# Nanobody mutations against a peptidase A2 domain-containing protein

The binder, a 118-residue nanobody, covered a patch of strands and adjoining loops where aromatic side chains lay among lysines and arginines. The target was a peptidase A2 domain-containing protein from candidate division MSBL1, possibly a single domain of it. Every structure and binding outcome here came from computation rather than experiment.

Target sequence: MDYDKDYFSKKPAPFLEVEISDPKSIQTTSEDAILDSGSFISTIPPHIAEELPLTIRGNPIPIYGELKETVYVCLSFLEFSFYKRIALWKLPKGHAVIGRDILNELKVVLDGKNFNFEIIDC

Starting binder: QVKLEESGGGLVQAGGSLRLSCAASGSVSAIDFTGWFRQAPGKEREFVADILSEDGRTYYADSVKGRFTIYRDNYKNTVYLQMNSLKPEDTAVYYCNAFSGRLNGIYWGQGTQVTVSS

A model of the two together, with the target as the first chain:
Amino acid sequence: MDYDKDYFSKKPAPFLEVEISDPKSIQTTSEDAILDSGSFISTIPPHIAEELPLTIRGNPIPIYGELKETVYVCLSFLEFSFYKRIALWKLPKGHAVIGRDILNELKVVLDGKNFNFEIIDC
Amino acid sequence: QVKLEESGGGLVQAGGSLRLSCAASGSVSAIDFTGWFRQAPGKEREFVADILSEDGRTYYADSVKGRFTIYRDNYKNTVYLQMNSLKPEDTAVYYCNAFSGRLNGIYWGQGTQVTVSS
Repeated sequence: MDYDKDYFSKKPAPFLEVEISDPKSIQTTSEDAILDSGSFISTIPPHIAEELPLTIRGNPIPIYGELKETVYVCLSFLEFSFYKRIALWKLPKGHAVIGRDILNELKVVLDGKNFNFEIIDC
Repeated sequence: QVKLEESGGGLVQAGGSLRLSCAASGSVSAIDFTGWFRQAPGKEREFVADILSEDGRTYYADSVKGRFTIYRDNYKNTVYLQMNSLKPEDTAVYYCNAFSGRLNGIYWGQGTQVTVSS
């Protein structure tokens, strides 16, 4: 018997659309990103780096025992822009991750009771 | 904050050489990479080369590979661009830039003119 399931009926999670660009150009692309305080670094799917394109730079970093290539990006959402070195990581759902490298510069309120969240400037 | 100061531009004949310098000051330990872009009249600013602070790995635009060499002097906090076999199409304003994830920013110099006469 097949499941008929959508994302929000399983375990709703805080997602928002982010814009990703080479930090030295105006070309951007968009991707959905999960807020994940369990991740020490932000990530984007590798196909985003091909679309822009981005240059892979620096030594790969270990994430859960696997070496991941890194890129330098401008990552923007709402009124915020972040210039960060992030990892390329292909997750099953094809989404990006906003990790603690960005989250530690923000105040975020998660309201799991109402399945919403707020990002506050201060 | 990071401040970048370019020098070494000028007029040179085709086939000649120049060395550009980019001296960094301020929070220089926070720089992830330093490099060069150039902008010719009527064209978009284009990547030339950069060098990573972490391991000294270098990257070059295809148009300059084999002719230009980027390197750094960590004691002087200065990045150099050695430009050999210069062509008239290398004529541009050359901009130093630096990227810092720690400072959440990109920094640019004022630019230095390079003119290659035929």

Numbering is sequential along each chain, not by an antibody scheme. All mutations were in the binder, and each trial started from the best design so far.

## Trial 1: F33L and R57F

Binder Phe33 (CDR1) packed on target Lys24 and Tyr72, while binder Arg57 (CDR2) hydrogen-bonded to target Asn59 and the Gly58 backbone. Following F33L and R57F, predicted binding was weaker. No reliable pose emerged, and neither mutation could be singled out.

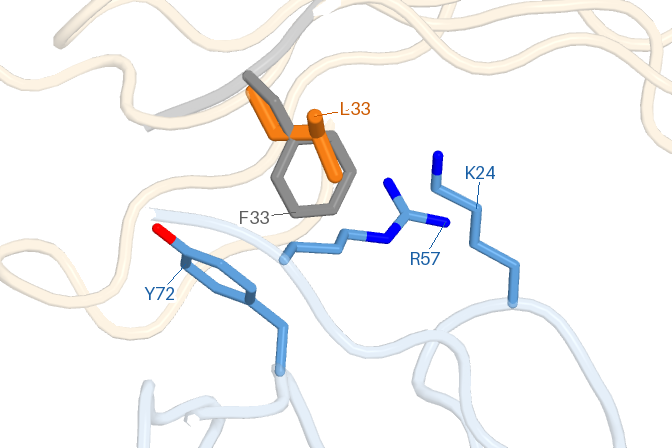
F33L near target Lys24, Arg57 and Tyr72, with the old side chain gray, the new one orange and target residues blue. Only one of the repeated predictions is pictured each time, with dashes for its possible hydrogen bonds; some don't hold up in repeat predictions, and the text doesn't count them.

## Trial 2: R57E

Binder Arg57, with its bonds to target Gly58 and Asn59, became glutamate. With R57E, the complex was expected to form far more readily, and the mutation was kept.

Binder Glu57 only grazed target Arg57 and Gly58. Target Lys24 lost contact with binder Phe33, Asp50 and Asn97 but gained framework Phe47. The contacts did not explain the gain, though an acid plausibly suited this basic surface better.

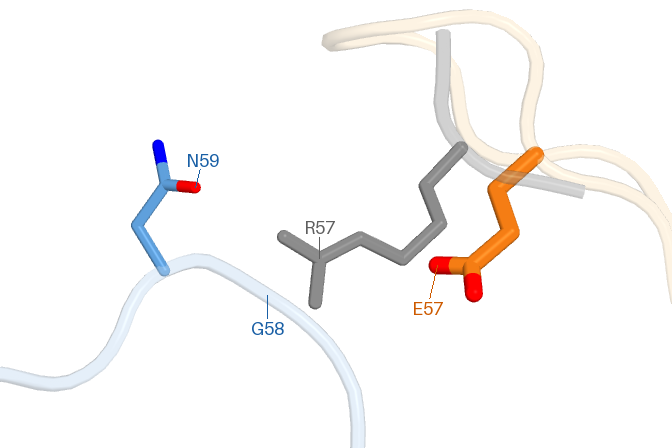
R57E near target Gly58 and Asn59.

## Trial 3: F99Y and G101N

In CDR3, binder Phe99 lay against target Pro23, Tyr72, Tyr83 and Lys84, and the backbone of binder Gly101 hydrogen-bonded to that lysine. Carrying F99Y and G101N, the binder was predicted to bind far worse. It had no dependable pose. The added hydroxyl may have fitted poorly, but its effect was not isolated.

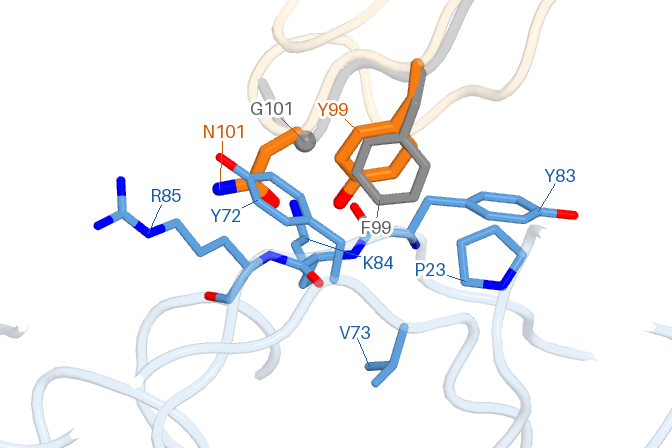
F99Y and G101N near target Pro23, Tyr72, Val73, Tyr83, Lys84 and Arg85.

## Trial 4: F33V and L52Q

Binder Phe33 rested on target Tyr72, and binder Leu52 (CDR2) on target Arg57. The computed outcome of F33V and L52Q was a large loss. The placement became uncertain, perhaps because both mutations reduced nonpolar surface.

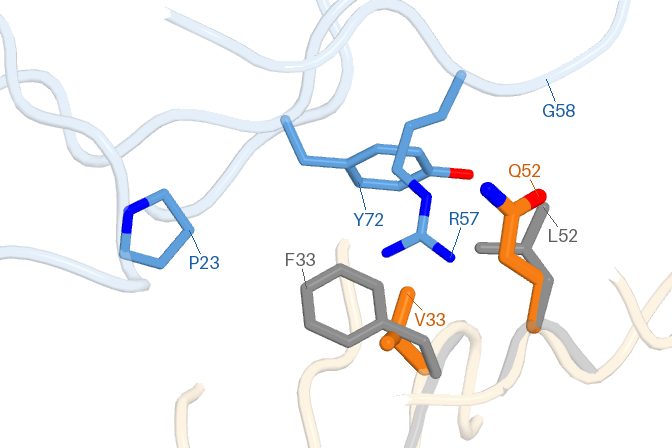
F33V and L52Q near target Pro23, Arg57, Gly58 and Tyr72.

## Trial 5: G101D

Binder Gly101 offered only its backbone hydrogen bond to target Lys84. Following G101D, modelled binding was stronger, and the mutation was carried forward.

The aspartate kept that bond, packed against the lysine and formed a salt bridge with it. It also hydrogen-bonded to the backbone of target Arg85. A short acid apparently supplied a charge partner without disturbing the existing backbone contact.

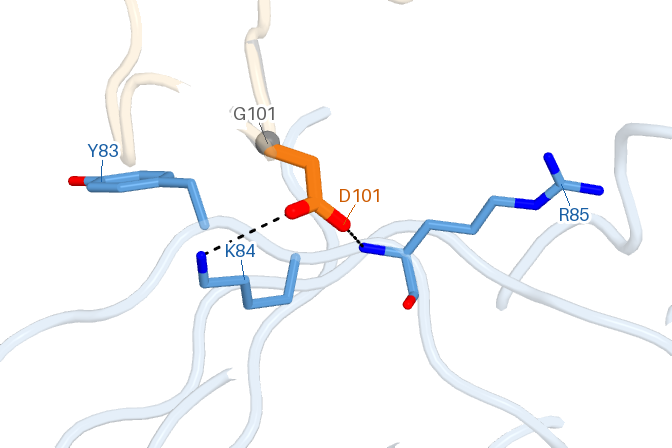
G101D near target Tyr83, Lys84 and Arg85.

## Trial 6: F33N

Binder Phe33, which packed on target Tyr72, became asparagine. With F33N, the complex was expected to form far less readily. No convincing pose remained, suggesting that a small polar amide could not replace a hydrophobic contact with the tyrosine ring.

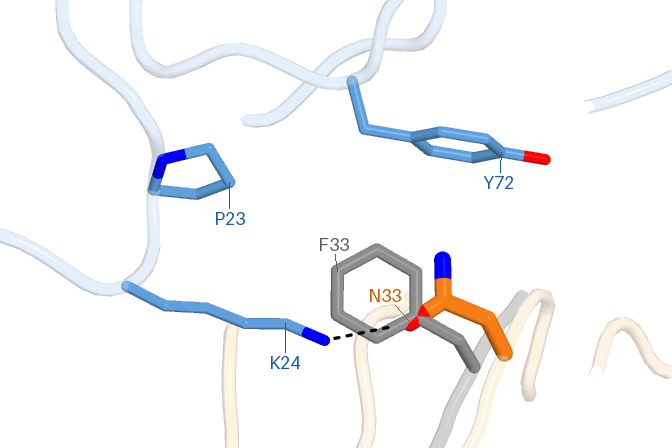
F33N near target Pro23, Lys24 and Tyr72.

## Trial 7: F99Q

Binder Phe99 sat among target Pro23, Tyr72, Tyr83 and Lys84. Carrying F99Q, the binder was predicted to bind far worse. It could not be placed reliably, probably because flexible, polar glutamine lacked the flat nonpolar face that these neighbors packed around.

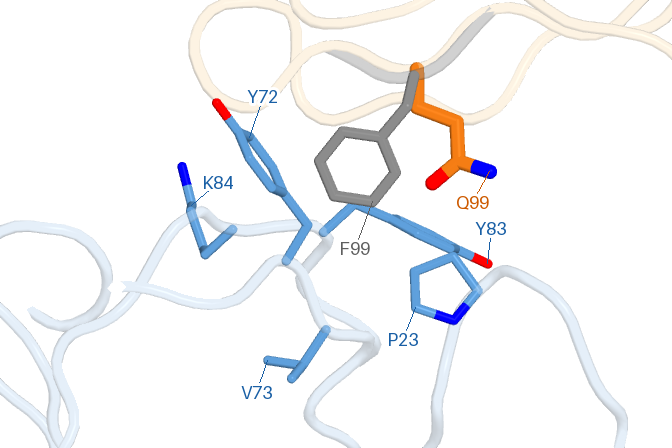
F99Q near target Pro23, Tyr72, Val73, Tyr83 and Lys84.

## Trial 8: F99W and D101R

Binder Phe99 occupied that same cluster, while binder Asp101 paired with target Lys84 and bonded to the Arg85 backbone. The computed outcome of F99W and D101R was a large loss, with no trustworthy pose. Arginine would have put positive charge beside two basic residues, though the bulkier ring could also have contributed.

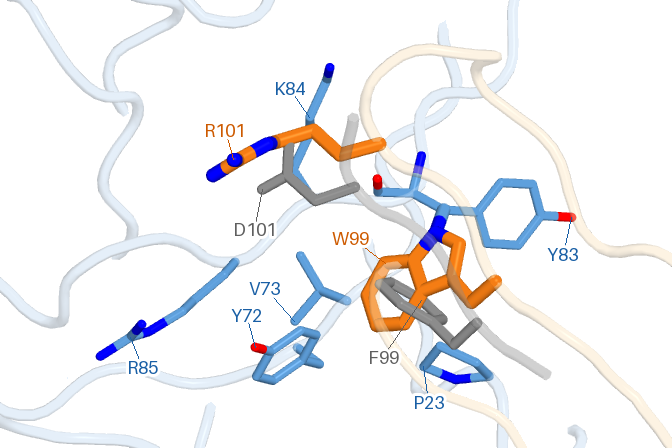
F99W and D101R near target Pro23, Tyr72, Val73, Tyr83, Lys84 and Arg85.

## Trial 9: F33L and D55N

Binder Phe33 touched target Tyr72, whereas binder Asp55 (CDR2) had no lasting contact. Following F33L and D55N, predicted binding was stronger, and both were kept.

Binder Leu33 preserved the Tyr72 packing, and binder Asn55 hydrogen-bonded to target Asn59, which also gained packing from binder Glu54. Binder Glu57 formed a salt bridge with target Arg57 and a hydrogen bond to the Gly58 backbone. CDR2 seemed better seated, but credit could not be divided between the mutations.

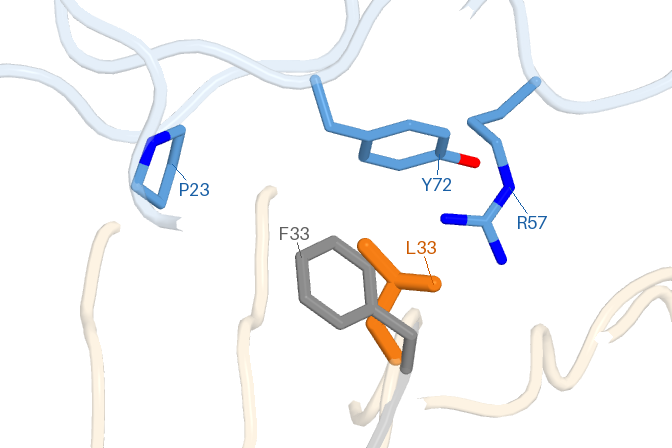
F33L near target Pro23, Arg57 and Tyr72.

## Trial 10: N104R and G105W

In CDR3, binder Asn104 packed on target Phe82 and hydrogen-bonded to Glu105 and the Ser81 and Tyr83 backbones. Binder Gly105 just brushed target Tyr83. With N104R and G105W, the complex was expected to form far less readily. No clear pose was found. Either bulky replacement might have pushed the loop off the target strand.

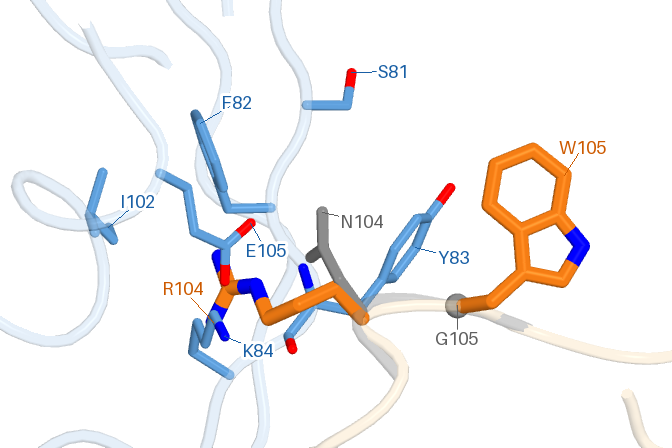
N104R and G105W near target Ser81, Phe82, Tyr83, Lys84, Ile102 and Glu105.

## Trial 11: E54R and I106T

Binder Glu54 (CDR2) packed on and hydrogen-bonded to target Asn59, and formed a salt bridge with Arg85. Binder Ile106 (CDR3) leaned on target Tyr83. Carrying E54R and I106T, the binder was predicted to bind far worse, and its pose was unresolved. Charge repulsion and reduced hydrophobic packing were both plausible causes.

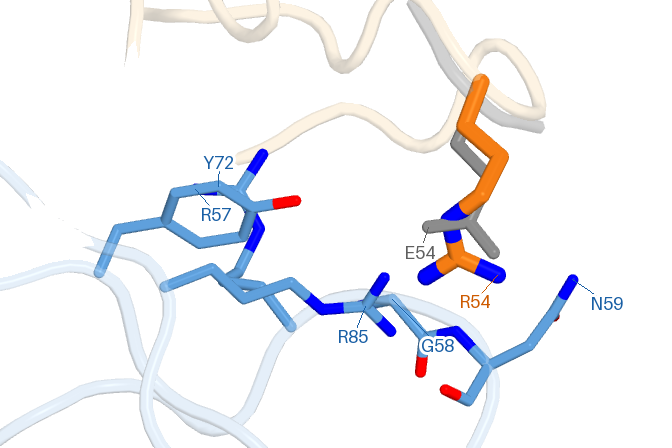
E54R near target Arg57, Gly58, Asn59, Tyr72 and Arg85.

## Trial 12: F99W

Binder Phe99 by now contacted target Pro23, Tyr72, Val73, Tyr83 and Lys84. The computed outcome of F99W was a loss.

Tryptophan kept this packing except with Lys84, and binder Asn104 lost its hydrogen bond to target Glu105. The site seemed to tolerate a larger ring better than glutamine, yet to fit phenylalanine best.

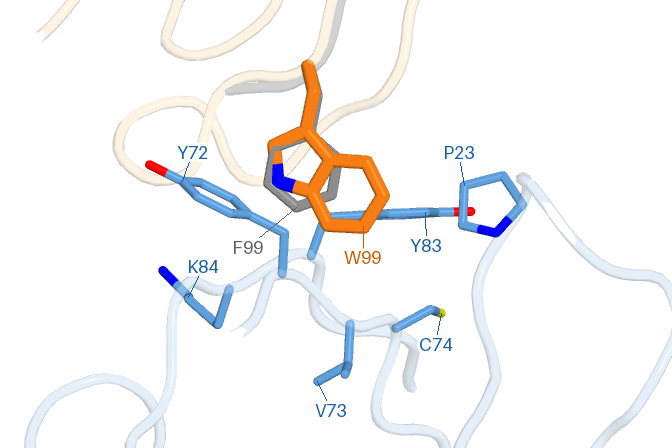
F99W near target Pro23, Tyr72, Val73, Cys74, Tyr83 and Lys84.

## Trial 13: I51L and I106V

Binder Ile51 (CDR2) scarcely reached target Arg57, and binder Ile106 packed on target Tyr83. Following I51L and I106V, modelled binding was about as strong as before, and neither was kept.

Both conservative replacements made the same contacts. Target Arg57 gained packing from binder Leu52 but lost its salt bridge with binder Glu57, changes that may have offset each other.

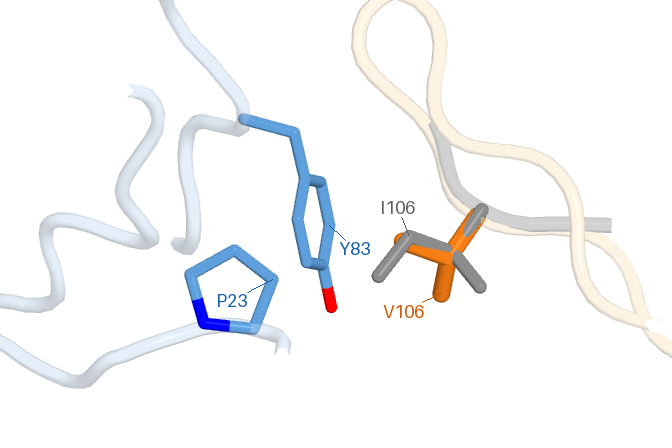
I106V near target Pro23 and Tyr83.

## Trial 14: N55S

Binder Asn55, hydrogen-bonded to target Asn59, became serine. With N55S, the complex was expected to form far less readily.

Serine made no stable contact, and binder Glu54 lost its packing and a hydrogen bond with target Asn59, plus its salt bridge with Arg85. The amide had probably anchored this stretch of CDR2 in a way the shorter serine could not.

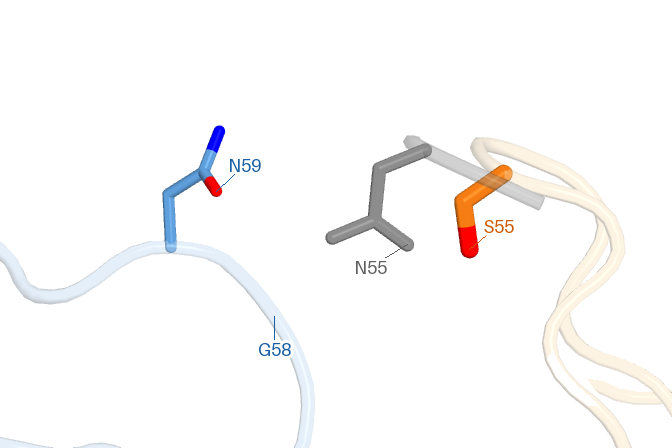
N55S near target Gly58 and Asn59.

## Trial 15: Y59L and R102K

Binder Tyr59 (CDR2) packed on target Lys24 and Thr55, while binder Arg102 (CDR3) had no consistent contact. Carrying Y59L and R102K, the binder was predicted to bind better, and both were retained.

Binder Leu59 kept those contacts and added target Arg57, whereas binder Lys102 stayed unengaged. Leucine may have fitted better against the nonpolar stems of the basic side chains, although it was not tested alone.

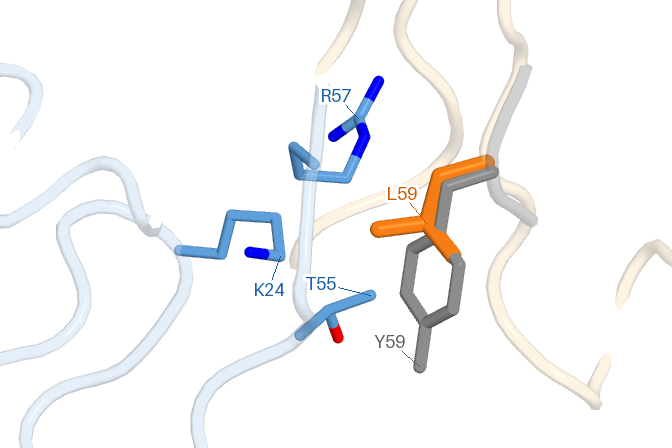
Y59L near target Lys24, Thr55 and Arg57.

## Trial 16: L52N

Binder Leu52, now resting on target Tyr72, became asparagine. The computed outcome of L52N was a loss.

Asparagine hydrogen-bonded to the tyrosine instead, and binder Phe99 lost contact with target Val73. The new bond apparently did not make up for the hydrophobic packing.

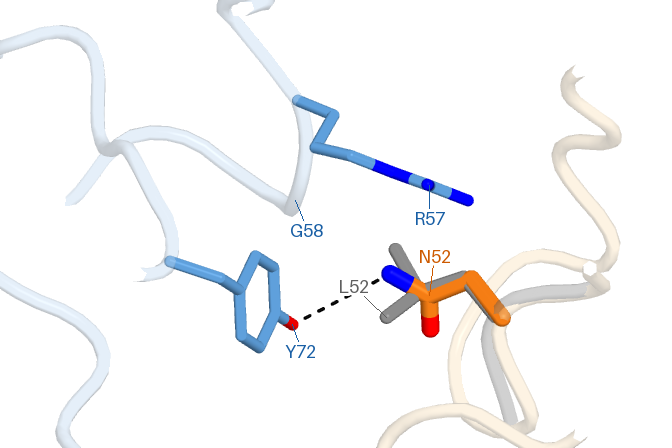
L52N near target Arg57, Gly58 and Tyr72.

## The resulting design

The best design came from trial 15 and carried F33L, D55N, R57E, Y59L, G101D and R102K. It was predicted to bind far better than the starting binder, with a confidently modelled interface.

Final binder: QVKLEESGGGLVQAGGSLRLSCAASGSVSAIDLTGWFRQAPGKEREFVADILSENGETLYADSVKGRFTIYRDNYKNTVYLQMNSLKPEDTAVYYCNAFSDKLNGIYWGQGTQVTVSS

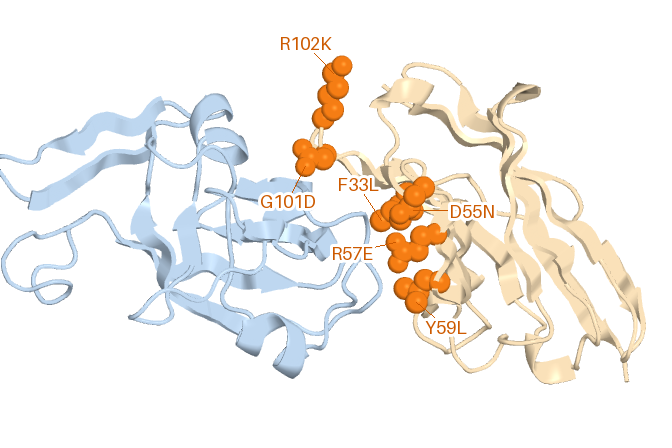
The whole final complex, with the target pale blue, the binder pale orange and side chains that differ from the start as orange spheres.

## What the predictions favored

The predictions favored a hydrophobic center, with binder Phe99 among target Pro23, Tyr72, Val73, Tyr83 and Lys84. Leucine or phenylalanine at binder position 33 and leucine at 52 covered target Tyr72, while isoleucine or valine at 106 met Tyr83. Binder Leu59 and framework Phe37 and Phe47 packed on target Lys24.

Around this center, they favored acids facing basic residues: binder Asp50 and Glu57 with target Arg57, Glu54 with Arg85, and Asp101 with Lys84. Binder Asn55 and Asn104 supplied hydrogen bonds to target Asn59 and the Tyr83 backbone, respectively.

The clearest changes to avoid were polar amides at binder positions 33, 52 and 99, tryptophan at 99 and serine at 55. Arginine at 54, 101 or 104 also appeared only in losing designs, though always alongside another mutation.